Substitutions in a minibinder against a PEP-utilising enzyme mobile domain-containing protein

The target is a PEP-utilising enzyme mobile domain-containing protein from the Patescibacteria group, and the sequence may cover just one domain of it.

Target sequence: MISGNQAKKLATAELKLTSAKLGNEYADLSQVTGSTASLGRAKGRVKVIYGPAGFKKMRKGDILVTGMTRPEMLPAIKLAAAIVTDEGGITSHAAIISRELGIPCIISTKIATKVLKDGDLVEVDANKGIVKKISK

Starting binder sequence: SYRRETRRLLDAVVERVRAAQPTSREAVAERFAGHREDAKRQFMAIARRHGVEPEEARDQFLISFFTHQDNYWEEVKRRNAQ

The predicted pose of the binder on its target:
Amino acid sequence: MISGNQAKKLATAELKLTSAKLGNEYADLSQVTGSTASLGRAKGRVKVIYGPAGFKKMRKGDILVTGMTRPEMLPAIKLAAAIVTDEGGITSHAAIISRELGIPCIISTKIATKVLKDGDLVEVDANKGIVKKISK
Amino acid sequence: SYRRETRRLLDAVVERVRAAQPTSREAVAERFAGHREDAKRQFMAIARRHGVEPEEARDQFLISFFTHQDNYWEEVKRRNAQ
């Protein structure tokens, strides 16, 4: 039988473990999965783009990682070897633009912007909906 | 002019979507998606008549079409908030 003080201690410890576990999960994850929006495979350096200021860091062949794409991102999108987004469905901007441009695309990963960092070398396999970090 | 003709084309798409009265972001996106291929064909035909390079015209279409979609969704959000 657990007293009220013991129940509080257990709940607090569980919250601490959950928080540490989440941080560990992102840091230790070697891959991210999502839904295929446009088929293909590509390998390149990750660039995480949050807004217009980030467009300048894109180079041809980079992997564009973002929460969502928007119309003004088209110059950055055209440089991408692949697109990976946290959000989106089959009618999303990313899904449609990637098919129009023939760029491999994985959407709805939820966590790609948290797991993948600028400069990470990855392989995007949009045929399987998987992004894998590659050993440096 | 090229700009006037393409603007008329995209305005007509927005009016067709407005007539359908979509109320969610997904419904707006689906309505615009239903018009996209026909609008693209017409946009590209206008571009050819005016000597605009195909890749440039495609890029202009993609930016303009989705900008009109986003603007219309903002209009729907304002209407829903009233």

All structures and binding outcomes here are computed predictions, with no laboratory measurement of affinity behind them.

The first design changes the binder's aspartate 59 to glutamate, and the predicted effect is strongly negative. In helix 3, Asp59 rests against the target's Leu74 and Lys78 and forms a salt bridge with that lysine. With glutamate, the binder has no reliable placement on the target. The charge is unchanged, so the extra methylene may carry the carboxylate past its best position. The starting sequence remains the working design.

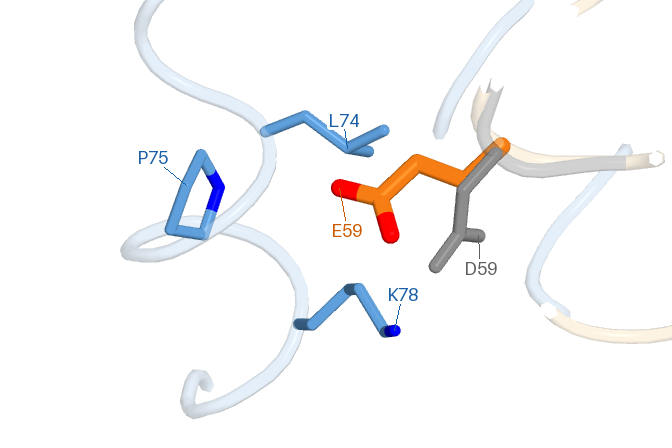
Aspartate 59 to glutamate, overlaid on the earlier pose near Leu74, Pro75 and Lys78, with the old side chain gray, the new one orange and target residues blue. These views use one predicted model apiece and draw its polar contacts as dashes; only those that persist from model to model count as bonds in the text.

Changing alanine 20 to lysine has a positive predicted effect. This helix 1 position makes no lasting contact with the target before or after, so the contacts do not explain the gain. Lys20 joins the working design.

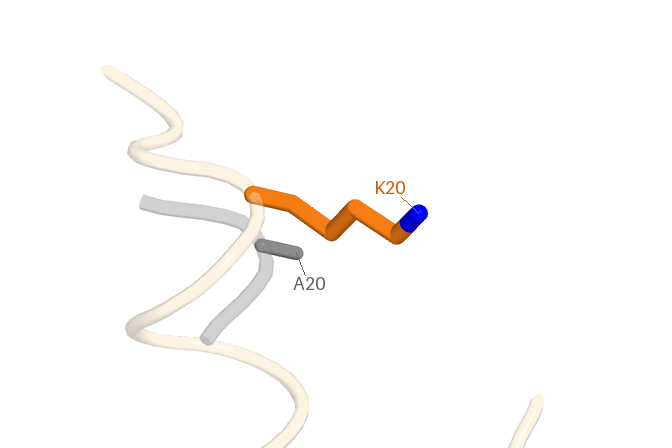
Alanine 20 to lysine, with no target residue close enough to draw.

The next design combines lysine 40 to arginine, leucine 62 to valine and threonine 67 to isoleucine. The predicted effect is very negative. Lys40 had formed a salt bridge with the target's Glu100, Leu62 had lain against Ile97 and Glu100, and Thr67 had grazed Pro71. The variant cannot be placed with confidence. Valine has less reach than leucine, and arginine presents its charge differently from lysine, but no single substitution can be blamed. None is kept.

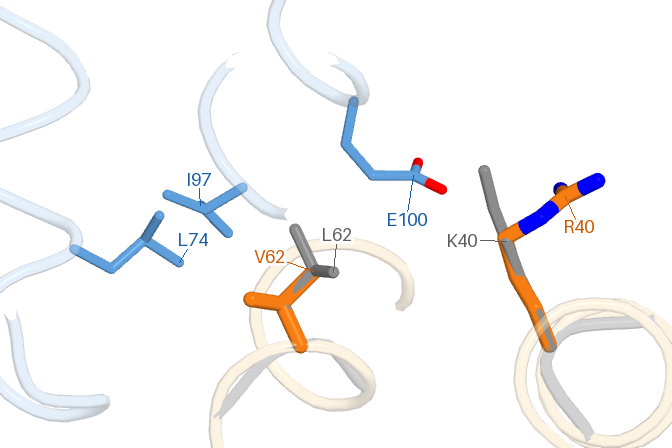
Leucine 62 to valine and lysine 40 to arginine, overlaid on the earlier pose near the target's Leu74, Ile97 and Glu100.

For serine 24 to threonine, tyrosine 72 to histidine and asparagine 80 to leucine together, the predicted effect is neutral. Position 24 lies in a binder loop and the others in helix 3. Neither the old nor the new residues touch the target consistently, which fits the lack of change. The working design stays as it is.

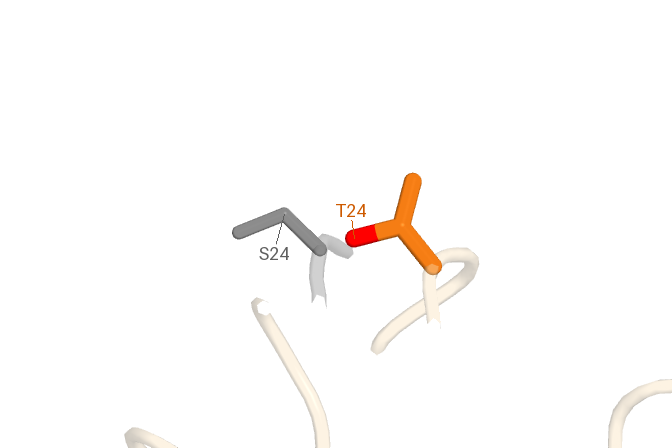
Serine 24 to threonine, with no target residue within drawing range.

Phenylalanine 66 to isoleucine is negative in its predicted effect. From helix 3, the Phe66 ring covers the target's Pro71, His93 and Ile96. Isoleucine keeps His93 and Ile96 and picks up Ile97, but lets go of Pro71. Nearby, the binder's Asp70 gains a hydrogen bond to His93, while its Arg36 loses Ile96 and its Leu62 loses Ile97. A smaller, branched side chain seems to fill this site less well and to unsettle its neighbours, so Phe66 stays.

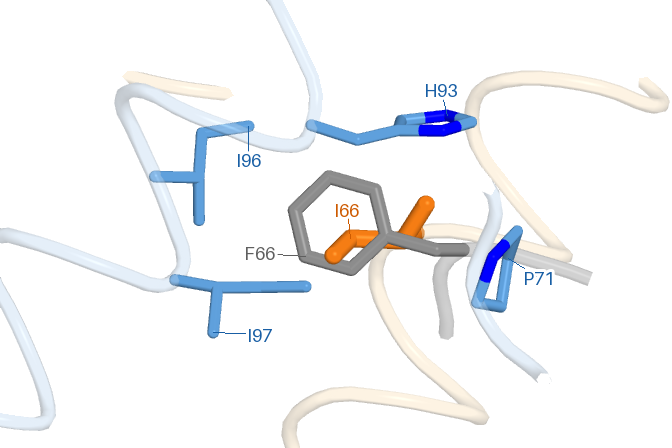
Phenylalanine 66 to isoleucine among the target's Pro71, His93, Ile96 and Ile97.

Alanine 12 to proline, alanine 39 to valine and alanine 45 to glutamate together give a positive predicted effect. Position 12 is in helix 1 and the others in helix 2, all without sustained target contact in either form. The binder's Arg36 even loses its salt bridge to the target's Glu100. The contacts offer no reason for the gain, and proline usually disrupts a helix, so this is no general recipe. All three enter the working design, with their separate contributions unknown.

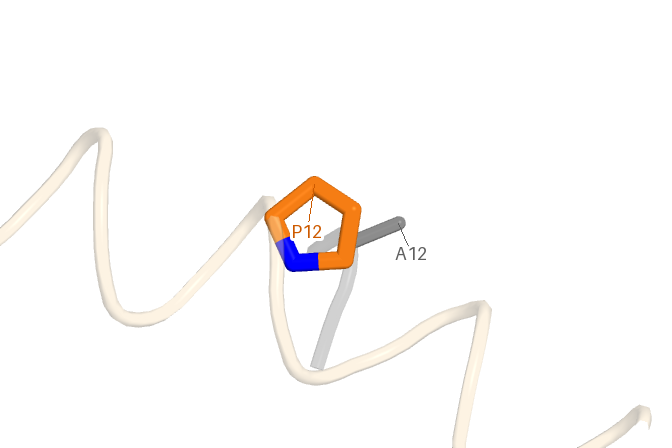
Alanine 12 to proline, with no target residue near enough to show.

Another design makes arginine 25 to leucine, isoleucine 63 to leucine and threonine 67 to aspartate, for a strongly negative predicted effect. Arg25, in helix 2, had leaned on the target's Met68, near the similarly charged Arg70. Ile63 had met Leu74, and Thr67 had brushed Pro71. No trustworthy complex emerges afterwards. Removing a possible repulsion does not rescue this combination, perhaps because packing suffers or a new charge sits beside the nonpolar Pro71. The causes cannot be separated, and the set is dropped.

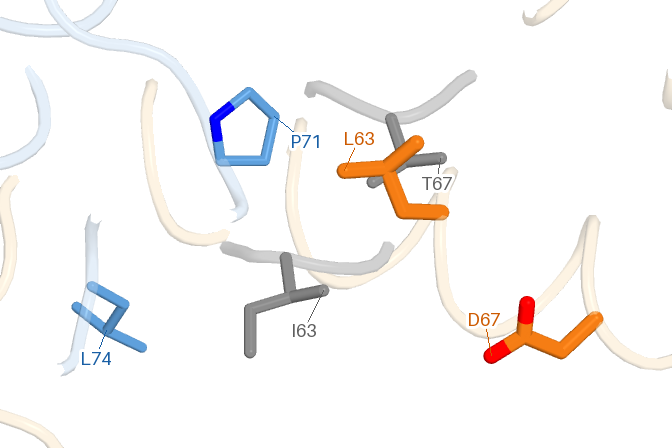
Isoleucine 63 to leucine and threonine 67 to aspartate, overlaid on the earlier pose by the target's Pro71 and Leu74.

Leucine 62 to phenylalanine has essentially no predicted effect. The ring retains leucine's contacts with the target's Ile97 and Glu100 and adds Ile96. Meanwhile the binder's Arg58 trades the target's Leu101 for Glu100, and the binder's Glu37 no longer sits close to that same acid. There appears to be room for a larger hydrophobic group, but the rearrangement brings no net benefit. Leu62 is retained.

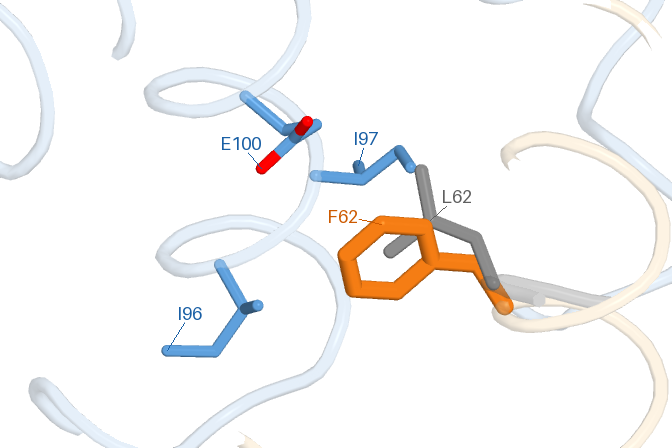
Leucine 62 to phenylalanine beside the target's Ile96, Ile97 and Glu100.

With phenylalanine 66 to tyrosine, the predicted effect is sharply negative. The original ring's contacts with the target's Pro71, His93 and Ile96 give way to an uncertain binding position. Tyrosine adds only a hydroxyl, which suggests that the site lacks either space or a hydrogen-bonding partner for it. The substitution is discarded.

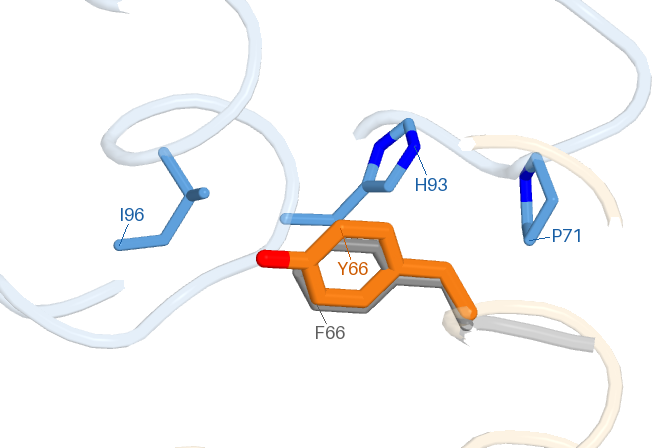
Phenylalanine 66 to tyrosine with the target's Pro71, His93 and Ile96.

Phenylalanine 66 to threonine has a large negative predicted effect. Threonine still touches the target's Pro71 and His93 but loses Ile96, and a new contact between the binder's Leu62 and the target's Leu101 does not compensate. A small polar residue probably leaves much of the surface under the ring uncovered. Phe66 remains.

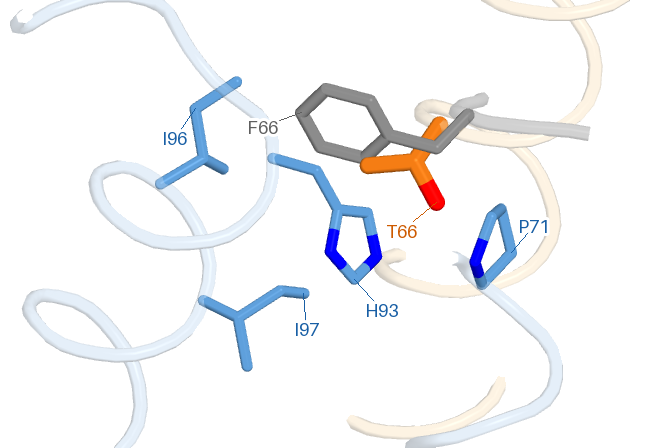
Phenylalanine 66 to threonine near the target's Pro71, His93, Ile96 and Ile97.

When the binder's arginine 58 changes to aspartate, the predicted effect is strongly negative. In helix 3, Arg58 lies against the target's Leu101 and close to the positive Lys78. Reversing the charge might seem helpful, yet the binder is left without a dependable pose. Aspartate may be too short to reach Leu101, and it adds negative charge in the neighbourhood of the target's Glu100. It is not adopted.

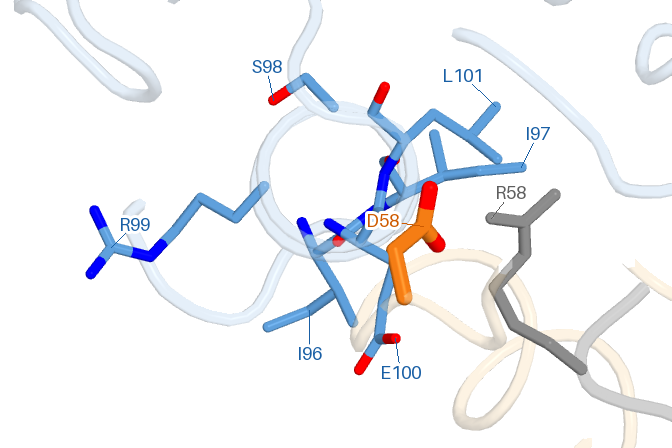
Arginine 58 to aspartate, overlaid on the earlier pose beside the target's stretch from Ile96 to Leu101.

Arginine 58 to methionine also comes out very negative in the prediction. Methionine is long and nonpolar enough that it might preserve the contact with the target's Leu101, and it removes the like charge near Lys78, but again no convincing complex forms. Taken with aspartate, this suggests that arginine's positive charge or polar tip matters, although the contacts do not show how. Arg58 stays.

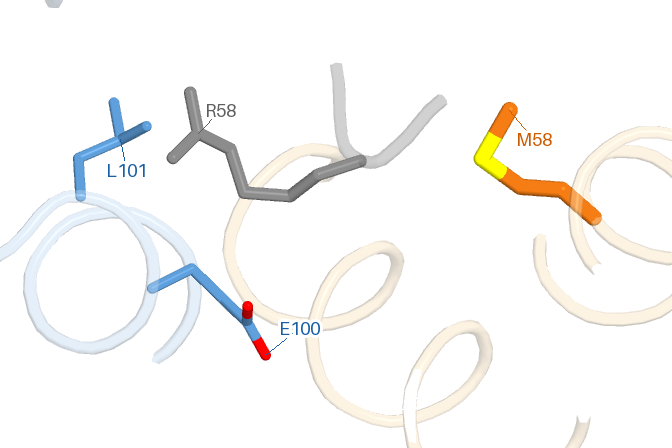
Arginine 58 to methionine, overlaid on the earlier pose near the target's Glu100 and Leu101.

The predicted effect of phenylalanine 66 to arginine is heavily negative. A flexible, charged side chain replaces the ring against the target's Pro71, His93 and Ile96, and the binder's placement becomes unreliable. Burying a charge here is probably costly. Along with isoleucine, tyrosine and threonine, this points to a site that needs both phenylalanine's shape and its nonpolar character. The working design is unchanged.

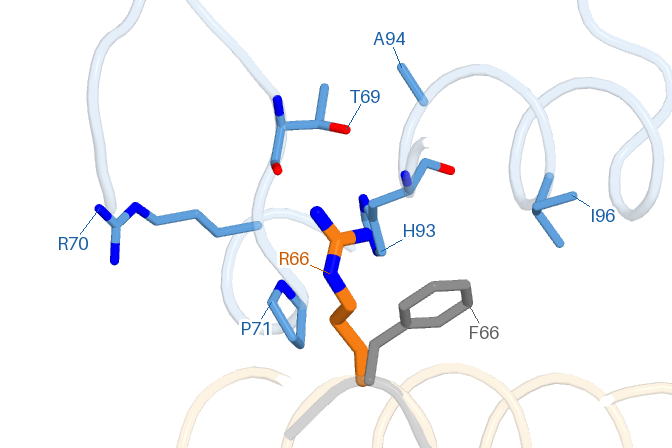
Phenylalanine 66 to arginine, overlaid on the earlier pose near target residues including Arg70, Pro71, His93 and Ile96.

Isoleucine 63 to methionine proves neutral in its predicted effect. The longer side chain keeps the contact with the target's Leu74 and extends to Pro71 and Glu72. Its flexibility may offset the added coverage, a reminder that touching more residues need not improve predicted binding. Ile63 is kept.

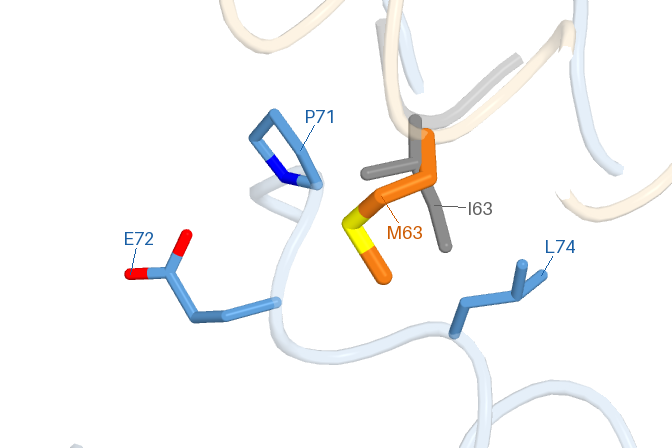
Isoleucine 63 to methionine beside the target's Pro71, Glu72 and Leu74.

Changing glutamate 30 to isoleucine has no appreciable predicted effect. Glu30, in helix 2, only skims the target's Thr91, and isoleucine makes no persistent contact at all. Little seems to depend on this marginal interaction, and the substitution is not carried forward.

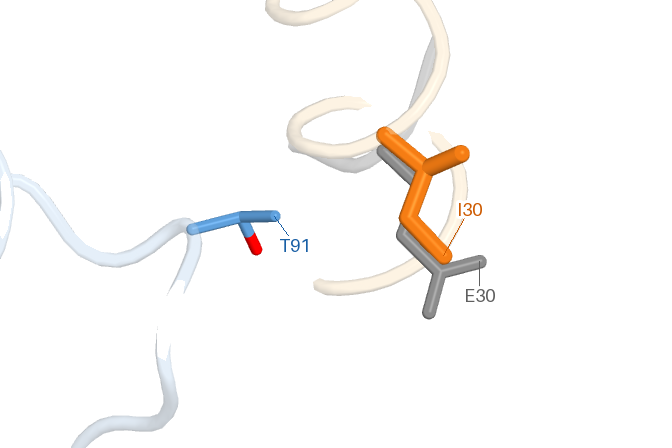
Glutamate 30 to isoleucine near the target's Thr91.

For arginine 36 to phenylalanine, the predicted effect is strongly positive. In the working design, this helix 2 arginine rests on the target's Ile96 but no longer forms its salt bridge with Glu100. Phenylalanine lies against both residues. The likely explanation is that a rigid, nonpolar ring covers Ile96 and the carbon stem of Glu100 better than a flexible arginine lacking its charge partner. Phe36 becomes part of the working design.

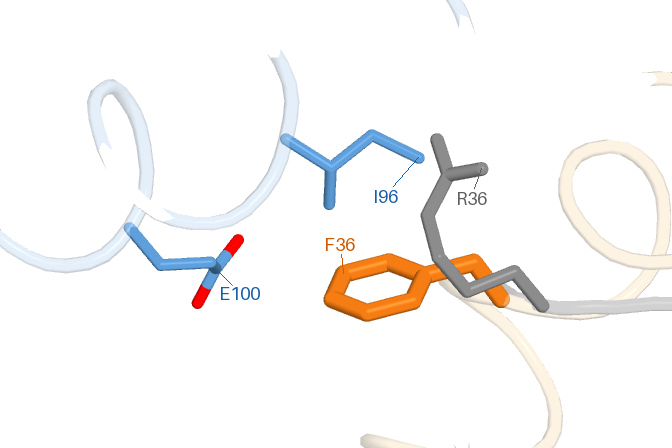
Arginine 36 to phenylalanine with the target's Ile96 and Glu100.

A design combining alanine 29 to leucine, glutamate 30 to histidine and lysine 40 to tyrosine has a large negative predicted effect. Beforehand, Ala29 lightly touches the target's Thr91, Glu30 now sits against it, and Lys40 both contacts Glu100 and pairs with its charge. Afterwards the binding position is unresolved. Tyrosine cannot supply that salt bridge, and leucine could crowd Thr91, but neither explanation is tested alone. All three are set aside.

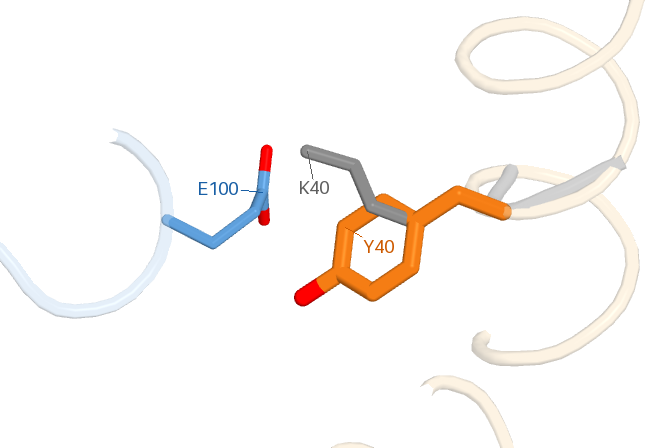
Lysine 40 to tyrosine, overlaid on the earlier pose beside the target's Glu100.

Glutamate 30 to tyrosine leaves the prediction about level. Glutamate's contact with the target's Thr91 becomes a glancing one with tyrosine. As with isoleucine, a very different side chain is tolerated, suggesting that this edge of the interface is undemanding. Glu30 stays.

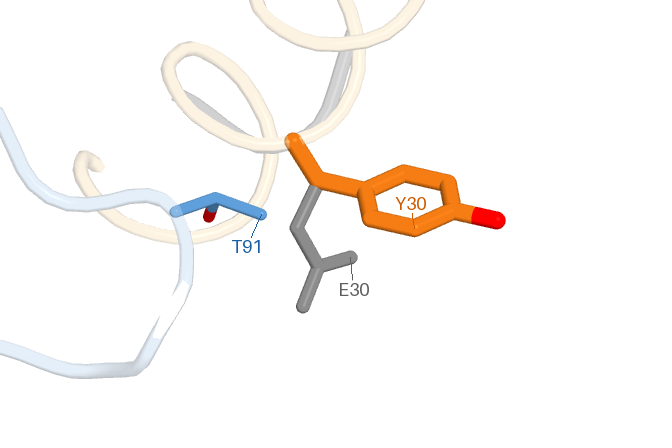
Glutamate 30 to tyrosine near the target's Thr91.

The best design overall carries alanine 12 to proline, alanine 20 to lysine, arginine 36 to phenylalanine, alanine 39 to valine and alanine 45 to glutamate. Its predicted binding is far better than that of the starting sequence, and its interface is modelled with confidence. Of these substitutions, only Phe36 makes steady contact with the target.

Final binder sequence: SYRRETRRLLDPVVERVRAKQPTSREAVAERFAGHFEDVKRQFMEIARRHGVEPEEARDQFLISFFTHQDNYWEEVKRRNAQ

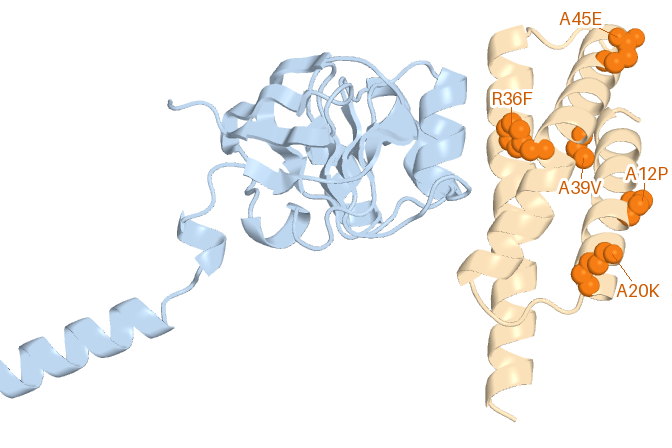
The whole final complex, with the target pale blue, the binder pale orange and the side chains that differ from the start shown as orange spheres.

The predictions favor a binder whose helices 2 and 3 cover the target's nonpolar surface with closely fitted side chains. They favor phenylalanine at binder position 66, against the target's Pro71, His93 and Ile96, and another at 36, against Ile96 and Glu100. Hydrophobic residues suit the neighbouring positions with more latitude: leucine or phenylalanine at 62 for the target's Ile97, and isoleucine or methionine at 63 for Leu74.

Around this core, the predictions favor the binder's short Asp59, which joins Glu55 in pairing with the target's Lys78, and its Arg58 beside Leu101. Keeping Lys40 for the target's Glu100 is prudent, though it was only ever changed in combinations, as was Thr67. Binder position 30, by the target's Thr91, is permissive, and positions away from the interface can help for reasons the contacts leave open. The things to avoid are smaller, hydroxyl-bearing or charged replacements for Phe66, a longer acid at 59, and removing Arg58 merely because it lies near another positive charge.